Nanobody substitutions against a TfoX N-terminal domain-containing protein

The target is a TfoX N-terminal domain-containing protein from the Terrabacteria group.

Target sequence: MNGDGSALADRVRALLTAHSTREVPMFGGLSFMVDEKMVVSVRPGAELLAHVDPERSPHLVTLPGARPAEMGAGRAMGPGWISVSADVIEDDERLAFWVGEAVEYVGNR

Starting nanobody, numbered sequentially along the chain: QVQLQESGGGLVQAGGSLRLSCTTSGFTSSIIALSWFRQAPGEEREFVGAILWNADTTDYADSVKGRFTISRDNAKNTFYLQMNSLKTEDTAVYYCAAGRELSTRSPRSVDYWGQGTQVTVSS

Folding the sequences together gives this model.
């Protein structure tokens, strides 16, 4: 995890202190697990990957800095997988919003 | 319905090579990663490596990095574990697995398992 991703990881960790979490480095990022389900992953370049309710995806992908998540050769990961740009989540409120969406979805899956 | 079947296990001498295959069927769009695990007698299943579904991005356990390579042939619905420079400690039943989670290093995150194939490395 480079320095930009390490700072983002610290901020995500602080937002999840009310939960029992496990951090798993995999595929070049750091995934935060709640109840063995991934909520967010801190990606290279300080981008955030969020796993959110697929029924909310049509709305959520329209928000600033959000796009359908892709992995590897630009292949879509499917509904509910959203990438959020680093510059948008420099704002603490925006980061908290995306982490909150992902945490809410854990209870619904 | 998701099905995974391993093949290619067997007996090989230390320093040798072996290629395992995992034939897949019934995958849905929710599958994120394909992985290999292994289990020696009396041990828990141990992560070996993974490849993202529909991508070439891989990740490996430190103990096999540089010796094992995962690849995929989508035309055959098969992914492979190429094992080189085998050591006696690589002896195990090898399982292919599929998961709906990005982070598949834990057996608890695996959604579907194959039946397993025995690999025995003799000295």
């Amino acid at each position: 995890m480079n320095g930009d991703g390490s700072a983002l990881a610290d901020r995500v960790r602080a937002l999840l202190t009310a939960h029992s979490t496990r951090e798993v480095p995999m595929f070049g990022g750091l995934s935060f697990m709640v109840d063995e389900k991934m909520v967010v992953s801190v990606r290279p370049g300080a981008e955030l990957l969020a796993h959110v309710d697929p029924e909310r995806s049509p709305h959520l992908v329209t928000l600033p800095g959000a796009r359908p998540a892709e992995m590897g050769a630009g292949r879509a990961m499917g509904p509910g997988w959203i990438s959020v740009s680093a510059d948008v989540i420099e704002d603490d409120e925006r980061l908290a919003f995306w982490v909150g969406e992902a945490v809410e979805y854990v209870g619904n899956r | 319905q998701v099905q995974l079947q391993e093949s290619g296990g067997g007996l090989v001498q230390a320093g040798g090579s072996l290629r395992l295959s995992c034939t897949t069927s019934g995958f849905t769009s929710s599958i994120i990663a394909l992985s290999w695990f292994r289990q020696a007698p009396g041990e828990e299943r141990e992560f070996v490596g993974a490849i993202l579904w529909n991508a070439d991005t891989t990740d490996y356990a430190d103990s096999v990095k540089g010796r094992f390579t995962i690849s995929r042939d989508n035309a055959k619905n098969t992914f492979y574990l190429q094992m080189n420079s085998l050591k006696t400690e690589d002896t195990a039943v090898y399982y292919c697995a599929a998961g709906r989670e990005l982070s598949t290093r834990s057996p608890r995150s695996v959604d579907y398992w194959g039946q397993g194939t025995q690999v025995t490395v003799s000295s």

All structures and outcomes here come from computational prediction and scoring, not from experiment.

1. The variant p.Asn54Phe + p.Ser103Leu is predicted to destabilize the complex severely. In the starting design, which serves as the template, CDR2 Asn54 rests against target Arg75, while CDR3 Ser103 touches target Val24 and Met33 and hydrogen-bonds to target Ser31. Both small polar residues become larger and hydrophobic, but no reliable pose emerges to show which change matters.

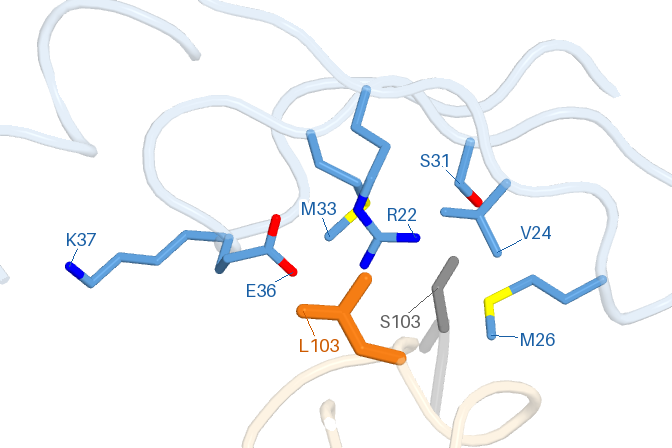
Binder p.Ser103Leu, with the old side chain gray and the new one orange, near target Val24, Ser31 and Met33 in blue. In every panel, a dashed line is a polar contact in that particular model; the text counts only contacts that most of the models share.

2. With p.Ala55Glu + p.Arg100Tyr + p.Arg108Gln, the modelled interaction gets much weaker. In the template, CDR2 Ala55 and CDR3 Arg100 only graze target Gly72 and Trp81, respectively, and CDR3 Arg108 lies against target Glu36. A more negative binder may suit that acidic residue poorly, although the variant cannot be placed with confidence.

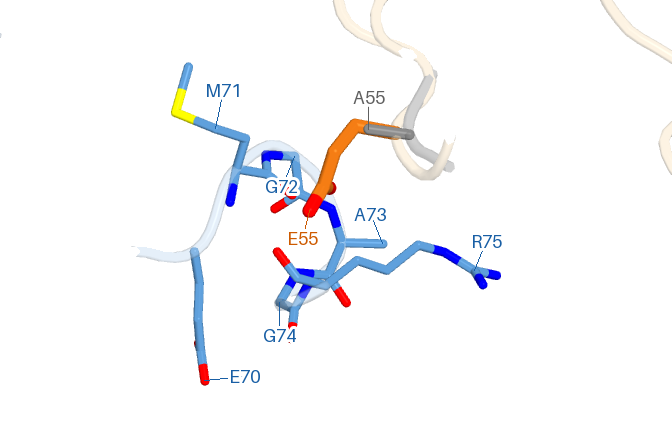
Binder p.Ala55Glu, overlaid on the template's pose, near target Glu70, Met71 and Gly72.

3. By the score, p.Ala50Tyr + p.Asn54Tyr + p.Leu102Glu is far inferior. The template's CDR3 Leu102 sits among target Phe27, Met38, Met71 and Trp81, where burying a charge would probably be costly. The CDR2 tyrosines also add bulk beside target Phe27 and Arg75. The new contacts are uncertain.

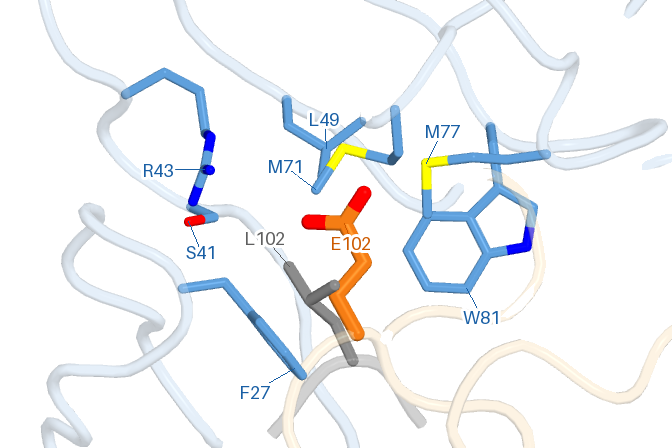
Binder p.Leu102Glu, overlaid on the template's pose, with target Phe27, Met71 and Trp81.

4. The CDR2 set p.Leu52Asn + p.Thr58Ile + p.Asp59Asn greatly weakens the modelled interaction and yields no dependable pose. Template Leu52 contacts target Phe27 and Met71, a hydrophobic surface that an amide may suit less well. Binder Thr58 only brushes that phenylalanine, whereas Asp59 hydrogen-bonds to its backbone.

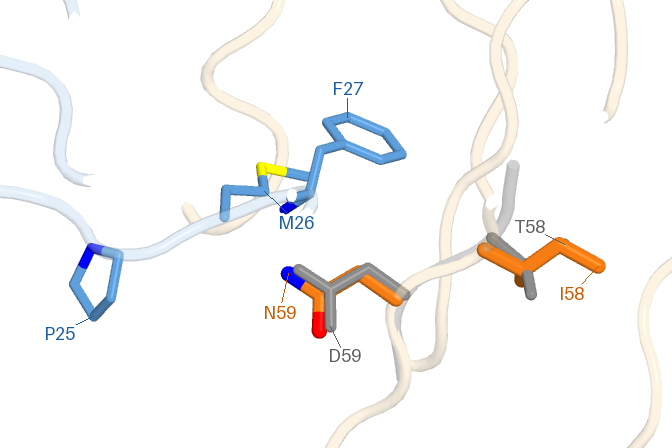
Binder p.Thr58Ile + p.Asp59Asn on the template's pose, beside target Pro25, Met26 and Phe27.

5. Strong destabilization is predicted for p.Ser29Val + p.Ser103Trp + p.Ser109Arg. The template's CDR1 Ser29 skims target Met77, and CDR3 Ser109 skims target Arg22, Met33 and Glu36. Tryptophan may be too large for the space binder Ser103 occupies, but there is no trustworthy pose to check.

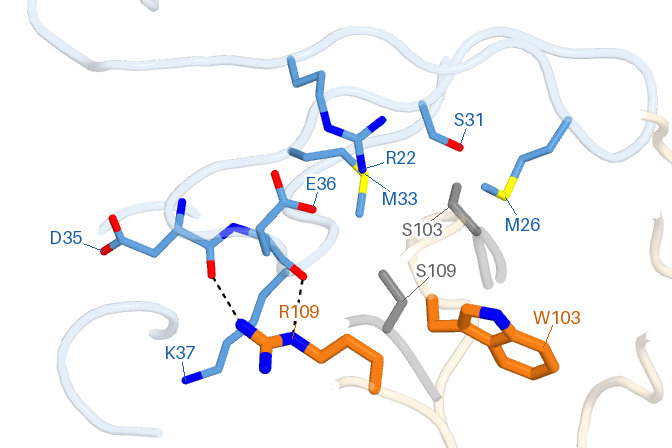
Binder p.Ser103Trp + p.Ser109Arg with target Arg22, Met33 and Glu36.

6. The variant p.Ile51Leu + p.Asp59Tyr + p.Thr104Leu scores far below the template, and its placement is unresolved. CDR2 Ile51 and CDR3 Thr104 hardly touch the target. Losing binder Asp59, which meets target Met26 and Phe27 and makes a backbone hydrogen bond, is a plausible but unisolated cause.

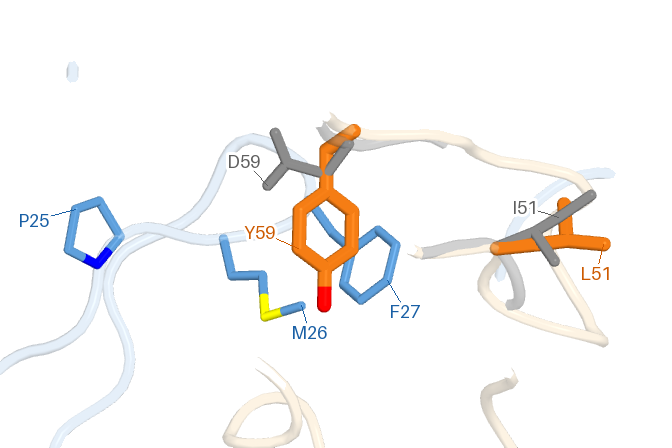
Binder p.Ile51Leu + p.Asp59Tyr on the template's pose, beside target Met26 and Phe27.

7. The modelled interaction weakens sharply with p.Glu101Phe + p.Leu102Trp + p.Arg108Tyr, all in CDR3. Template Glu101 forms a salt bridge with target Arg109 and a hydrogen bond to the backbone of target Met38. A phenylalanine side chain can make neither, and tryptophan may overfill the site of binder Leu102. No convincing pose results.

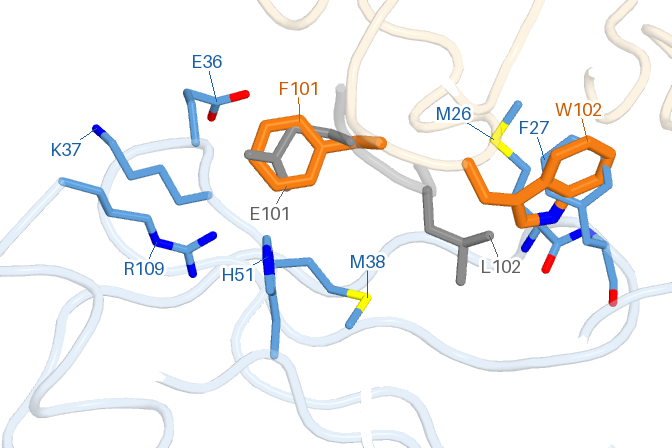
Binder p.Glu101Phe + p.Leu102Trp on the template's pose, with target Phe27, Met38 and Arg109.

8. The CDR2 pair p.Leu52Phe + p.Asn54Phe is far inferior by the score. Rigid rings may not fit where the template's smaller residues meet target Phe27, Met71 and Arg75, though the predicted arrangement is too uncertain to tell.

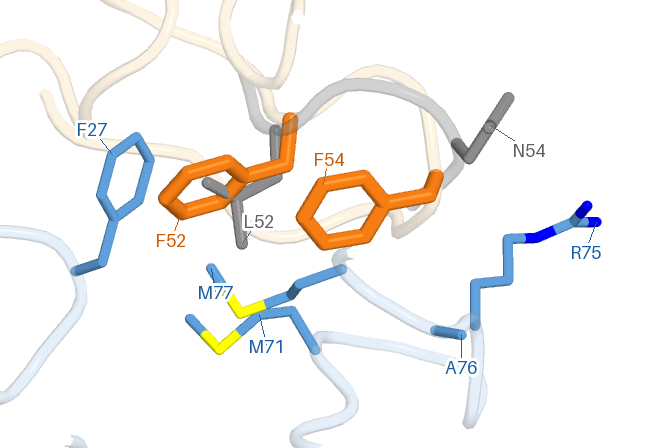
Binder p.Leu52Phe + p.Asn54Phe on the template's pose, near target Phe27, Met71 and Arg75.

9. The variant p.Ile32Leu + p.Ser103Leu + p.Ser109Asn is predicted to stabilize the complex greatly and becomes the template. In CDR1, Ile32 lies against target Met77, while Leu32 also reaches target Met71 and Trp81. In CDR3, Leu103 trades the serine's contacts for hydrophobic packing against target Met26 and a hydrogen bond from its own backbone to target Arg22. Binder Asn109 replaces glancing contacts with hydrogen bonds to the backbone of target Asp35 and Glu36, and leans on target Lys37.

The pose shifts as well. Binder Asp59 gains a salt bridge with target Arg22, and target Met26 exchanges binder Phe47 and Asp59 for Leu52 and Leu102. No single substitution can take the credit, but Leu103, also present in variant 1, is evidently acceptable in this context.

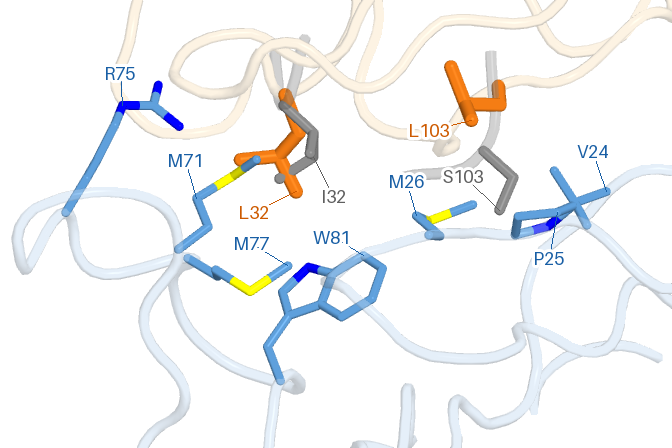
Binder p.Ile32Leu + p.Ser103Leu with target Met26, Met71, Met77 and Trp81.

10. With p.Ser29Asp + p.Ser30Gly + p.Asn54Ile, the modelled interaction gets weaker. Binder Ile54 keeps the contact with target Arg75 and adds target Met71. However, binder position 29 loses its backbone hydrogen bond to target Arg75, and binder Leu52 leaves target Met26. These losses may outweigh the added packing.

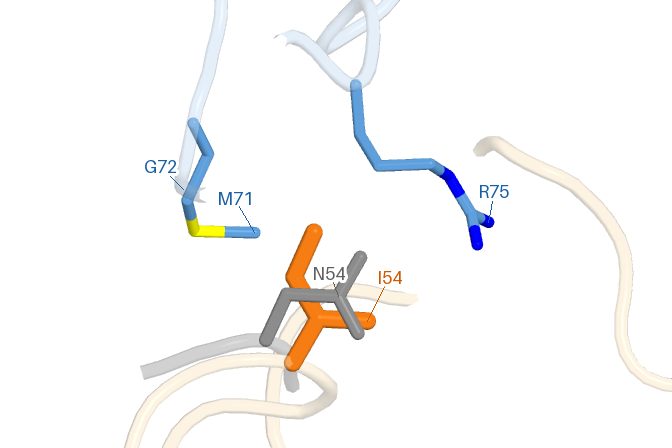
Binder p.Asn54Ile near target Met71, Gly72 and Arg75.

11. The pair p.Ser30Gly + p.Thr57Ser is superior by the score and is carried forward as the template. CDR2 Ser57 retains the threonine's contact with target Met26 and adds a hydrogen bond to the backbone of target Phe27, perhaps because an unbranched side chain orients its hydroxyl more freely. Binder Asn109 gains a hydrogen bond to target Lys37, while binder Arg105 stops packing against target Glu36. CDR1 position 30 has no lasting target contact before or after, though glycine could act through loop shape.

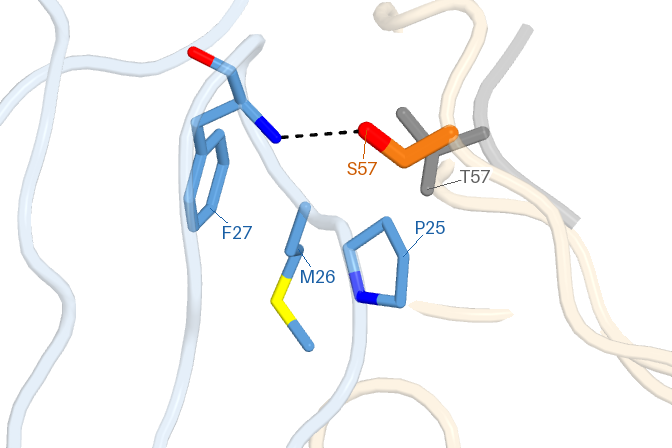
Binder p.Thr57Ser beside target Pro25, Met26 and Phe27.

12. Introducing p.Ser57Leu + p.Arg105Leu makes the modelled interaction much weaker. Binder Leu57 has no hydroxyl and merely brushes target Phe27, while CDR3 position 105 moves from target Arg22 and Glu36 to target Val24 and Met26. Binder Asp59 regains earlier contacts but loses its salt bridge, and binder Trp53 leaves target Arg75. The new hydrophobic contacts apparently do not compensate.

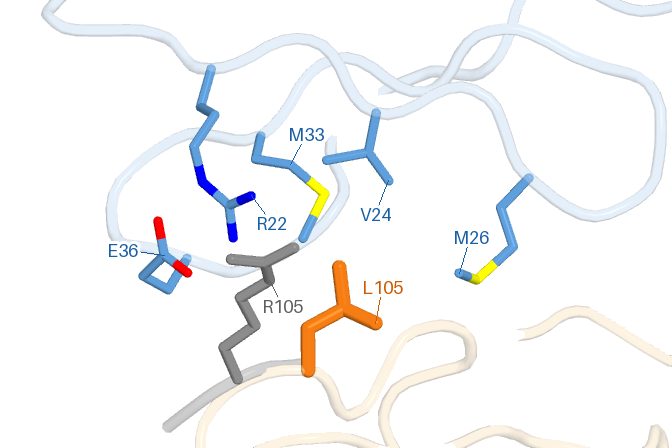
Binder p.Arg105Leu with target Arg22, Val24, Met26 and Glu36.

13. For p.Trp53Phe + p.Leu103Asn, the prediction is a much less stable complex, with no reliable pose. The CDR2 ring against target Arg75 shrinks, and the CDR3 side chain against target Met26 turns polar. Either change could cost packing.

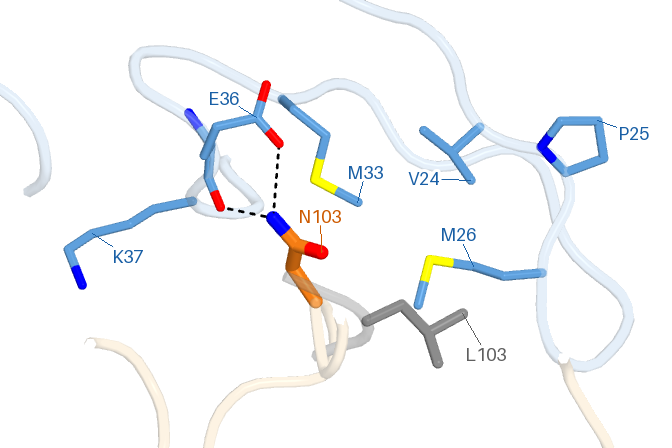
Binder p.Leu103Asn near target Val24, Met26 and Met33.

14. By the score, p.Leu32Val + p.Asn109Asp is far inferior. The pose shifts, and the shorter binder Val32 loses target Met71 and Trp81 and scarcely reaches target Met77. Binder Asp109 loses the hydrogen bonds to target Asp35 and Lys37, possibly because it lacks the amide donor and brings negative charge to an acidic loop.

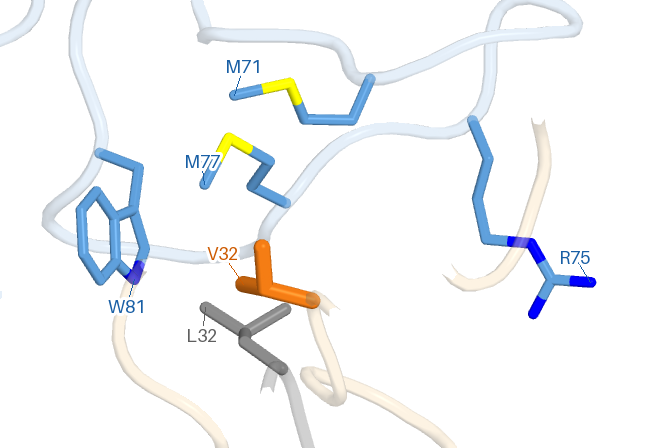
Binder p.Leu32Val with target Met71, Met77 and Trp81.

15. The set p.Ile31Gln + p.Leu32Gly + p.Asp59Ser is predicted to destabilize the complex heavily, leaving the pose undefined. Glycine removes binder Leu32's hydrophobic side chain, and serine cannot form the salt bridge with target Arg22. CDR1 Ile31 bonds to target Arg75 through its backbone, so that substitution is harder to interpret.

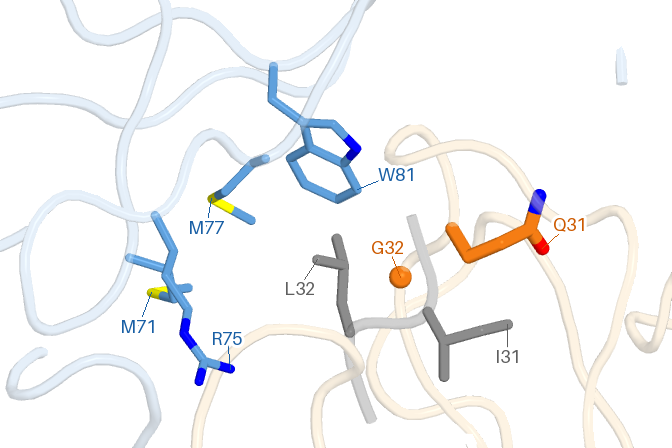
Binder p.Ile31Gln + p.Leu32Gly near target Met71, Arg75, Met77 and Trp81.

16. A far weaker modelled interaction follows p.Phe27Tyr + p.Leu103Arg. The binder's own Phe27, in CDR1, makes no consistent target contact. Placing a charge where binder Leu103 meets target Met26 seems the likelier problem, but no dependable pose confirms it.

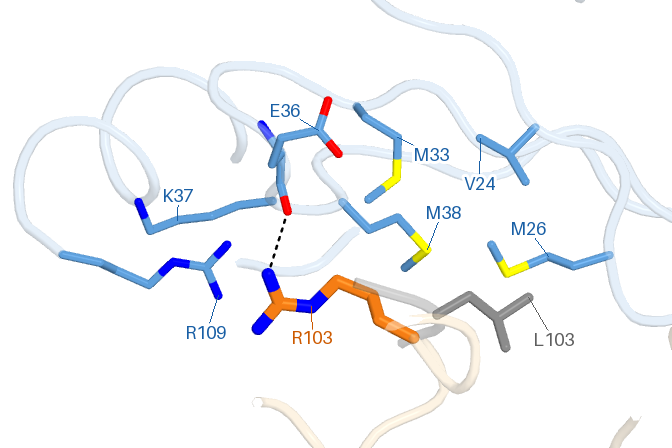
Binder p.Leu103Arg with target Val24, Met26, Met33 and Lys37.

17. The CDR3 pair p.Thr104Gln + p.Arg105Glu scores far below the template and cannot be placed reliably. Both original residues hydrogen-bond with target Glu36. Reversing the charge of binder Arg105 might relieve repulsion from nearby target Arg22, but could also repel that glutamate and disturb these bonds.

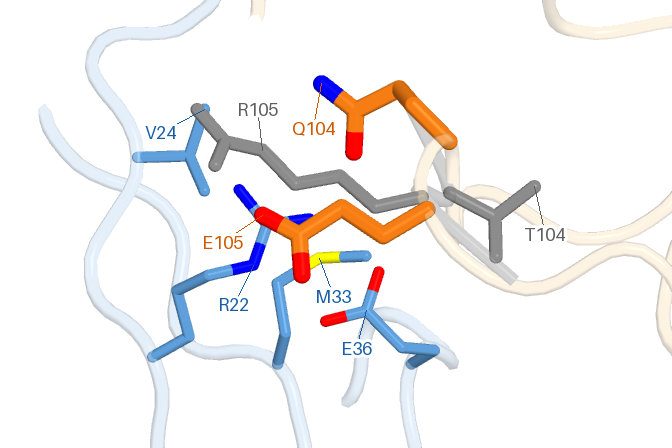
Binder p.Thr104Gln + p.Arg105Glu on the template's pose, near target Arg22 and Glu36.

The best design is variant 11, which is far superior to the start by the score and has a confidently predicted interface. It carries p.Ser30Gly + p.Ile32Leu + p.Thr57Ser + p.Ser103Leu + p.Ser109Asn.

Final sequence: QVQLQESGGGLVQAGGSLRLSCTTSGFTSGILALSWFRQAPGEEREFVGAILWNADSTDYADSVKGRFTISRDNAKNTFYLQMNSLKTEDTAVYYCAAGRELLTRSPRNVDYWGQGTQVTVSS

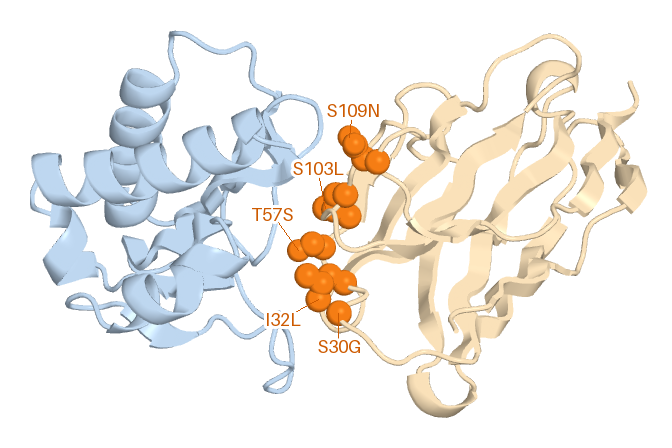
The final complex, with the target pale blue, the binder pale orange and side chains that differ from the start as orange spheres.

Against this target, the predictions favor medium-sized hydrophobic side chains at the core of the interface. Binder Leu32 covers target Met71, Met77 and Trp81, while binder Leu52, Leu102 and Leu103 gather around the target's Met26 and Phe27 loop. Binder Trp53 and Asn54 flank target Arg75.

Around this core, they favor matched polar groups: a small hydroxyl at binder position 57 for the backbone of target Phe27, and a neutral amide at binder position 109 for target Asp35 and Lys37. Binder Asp59, Glu101 and Arg108 pair with the opposite charges of target Arg22, Arg109 and Asp35, respectively.

On the binder, the predictions disfavor shrinking position 32, putting aromatic rings at 52, 54, 102 or 103, placing charge at 102, 103 or 109, and replacing Asp59 or Arg105. Every variant combines substitutions, so each of these preferences remains an inference.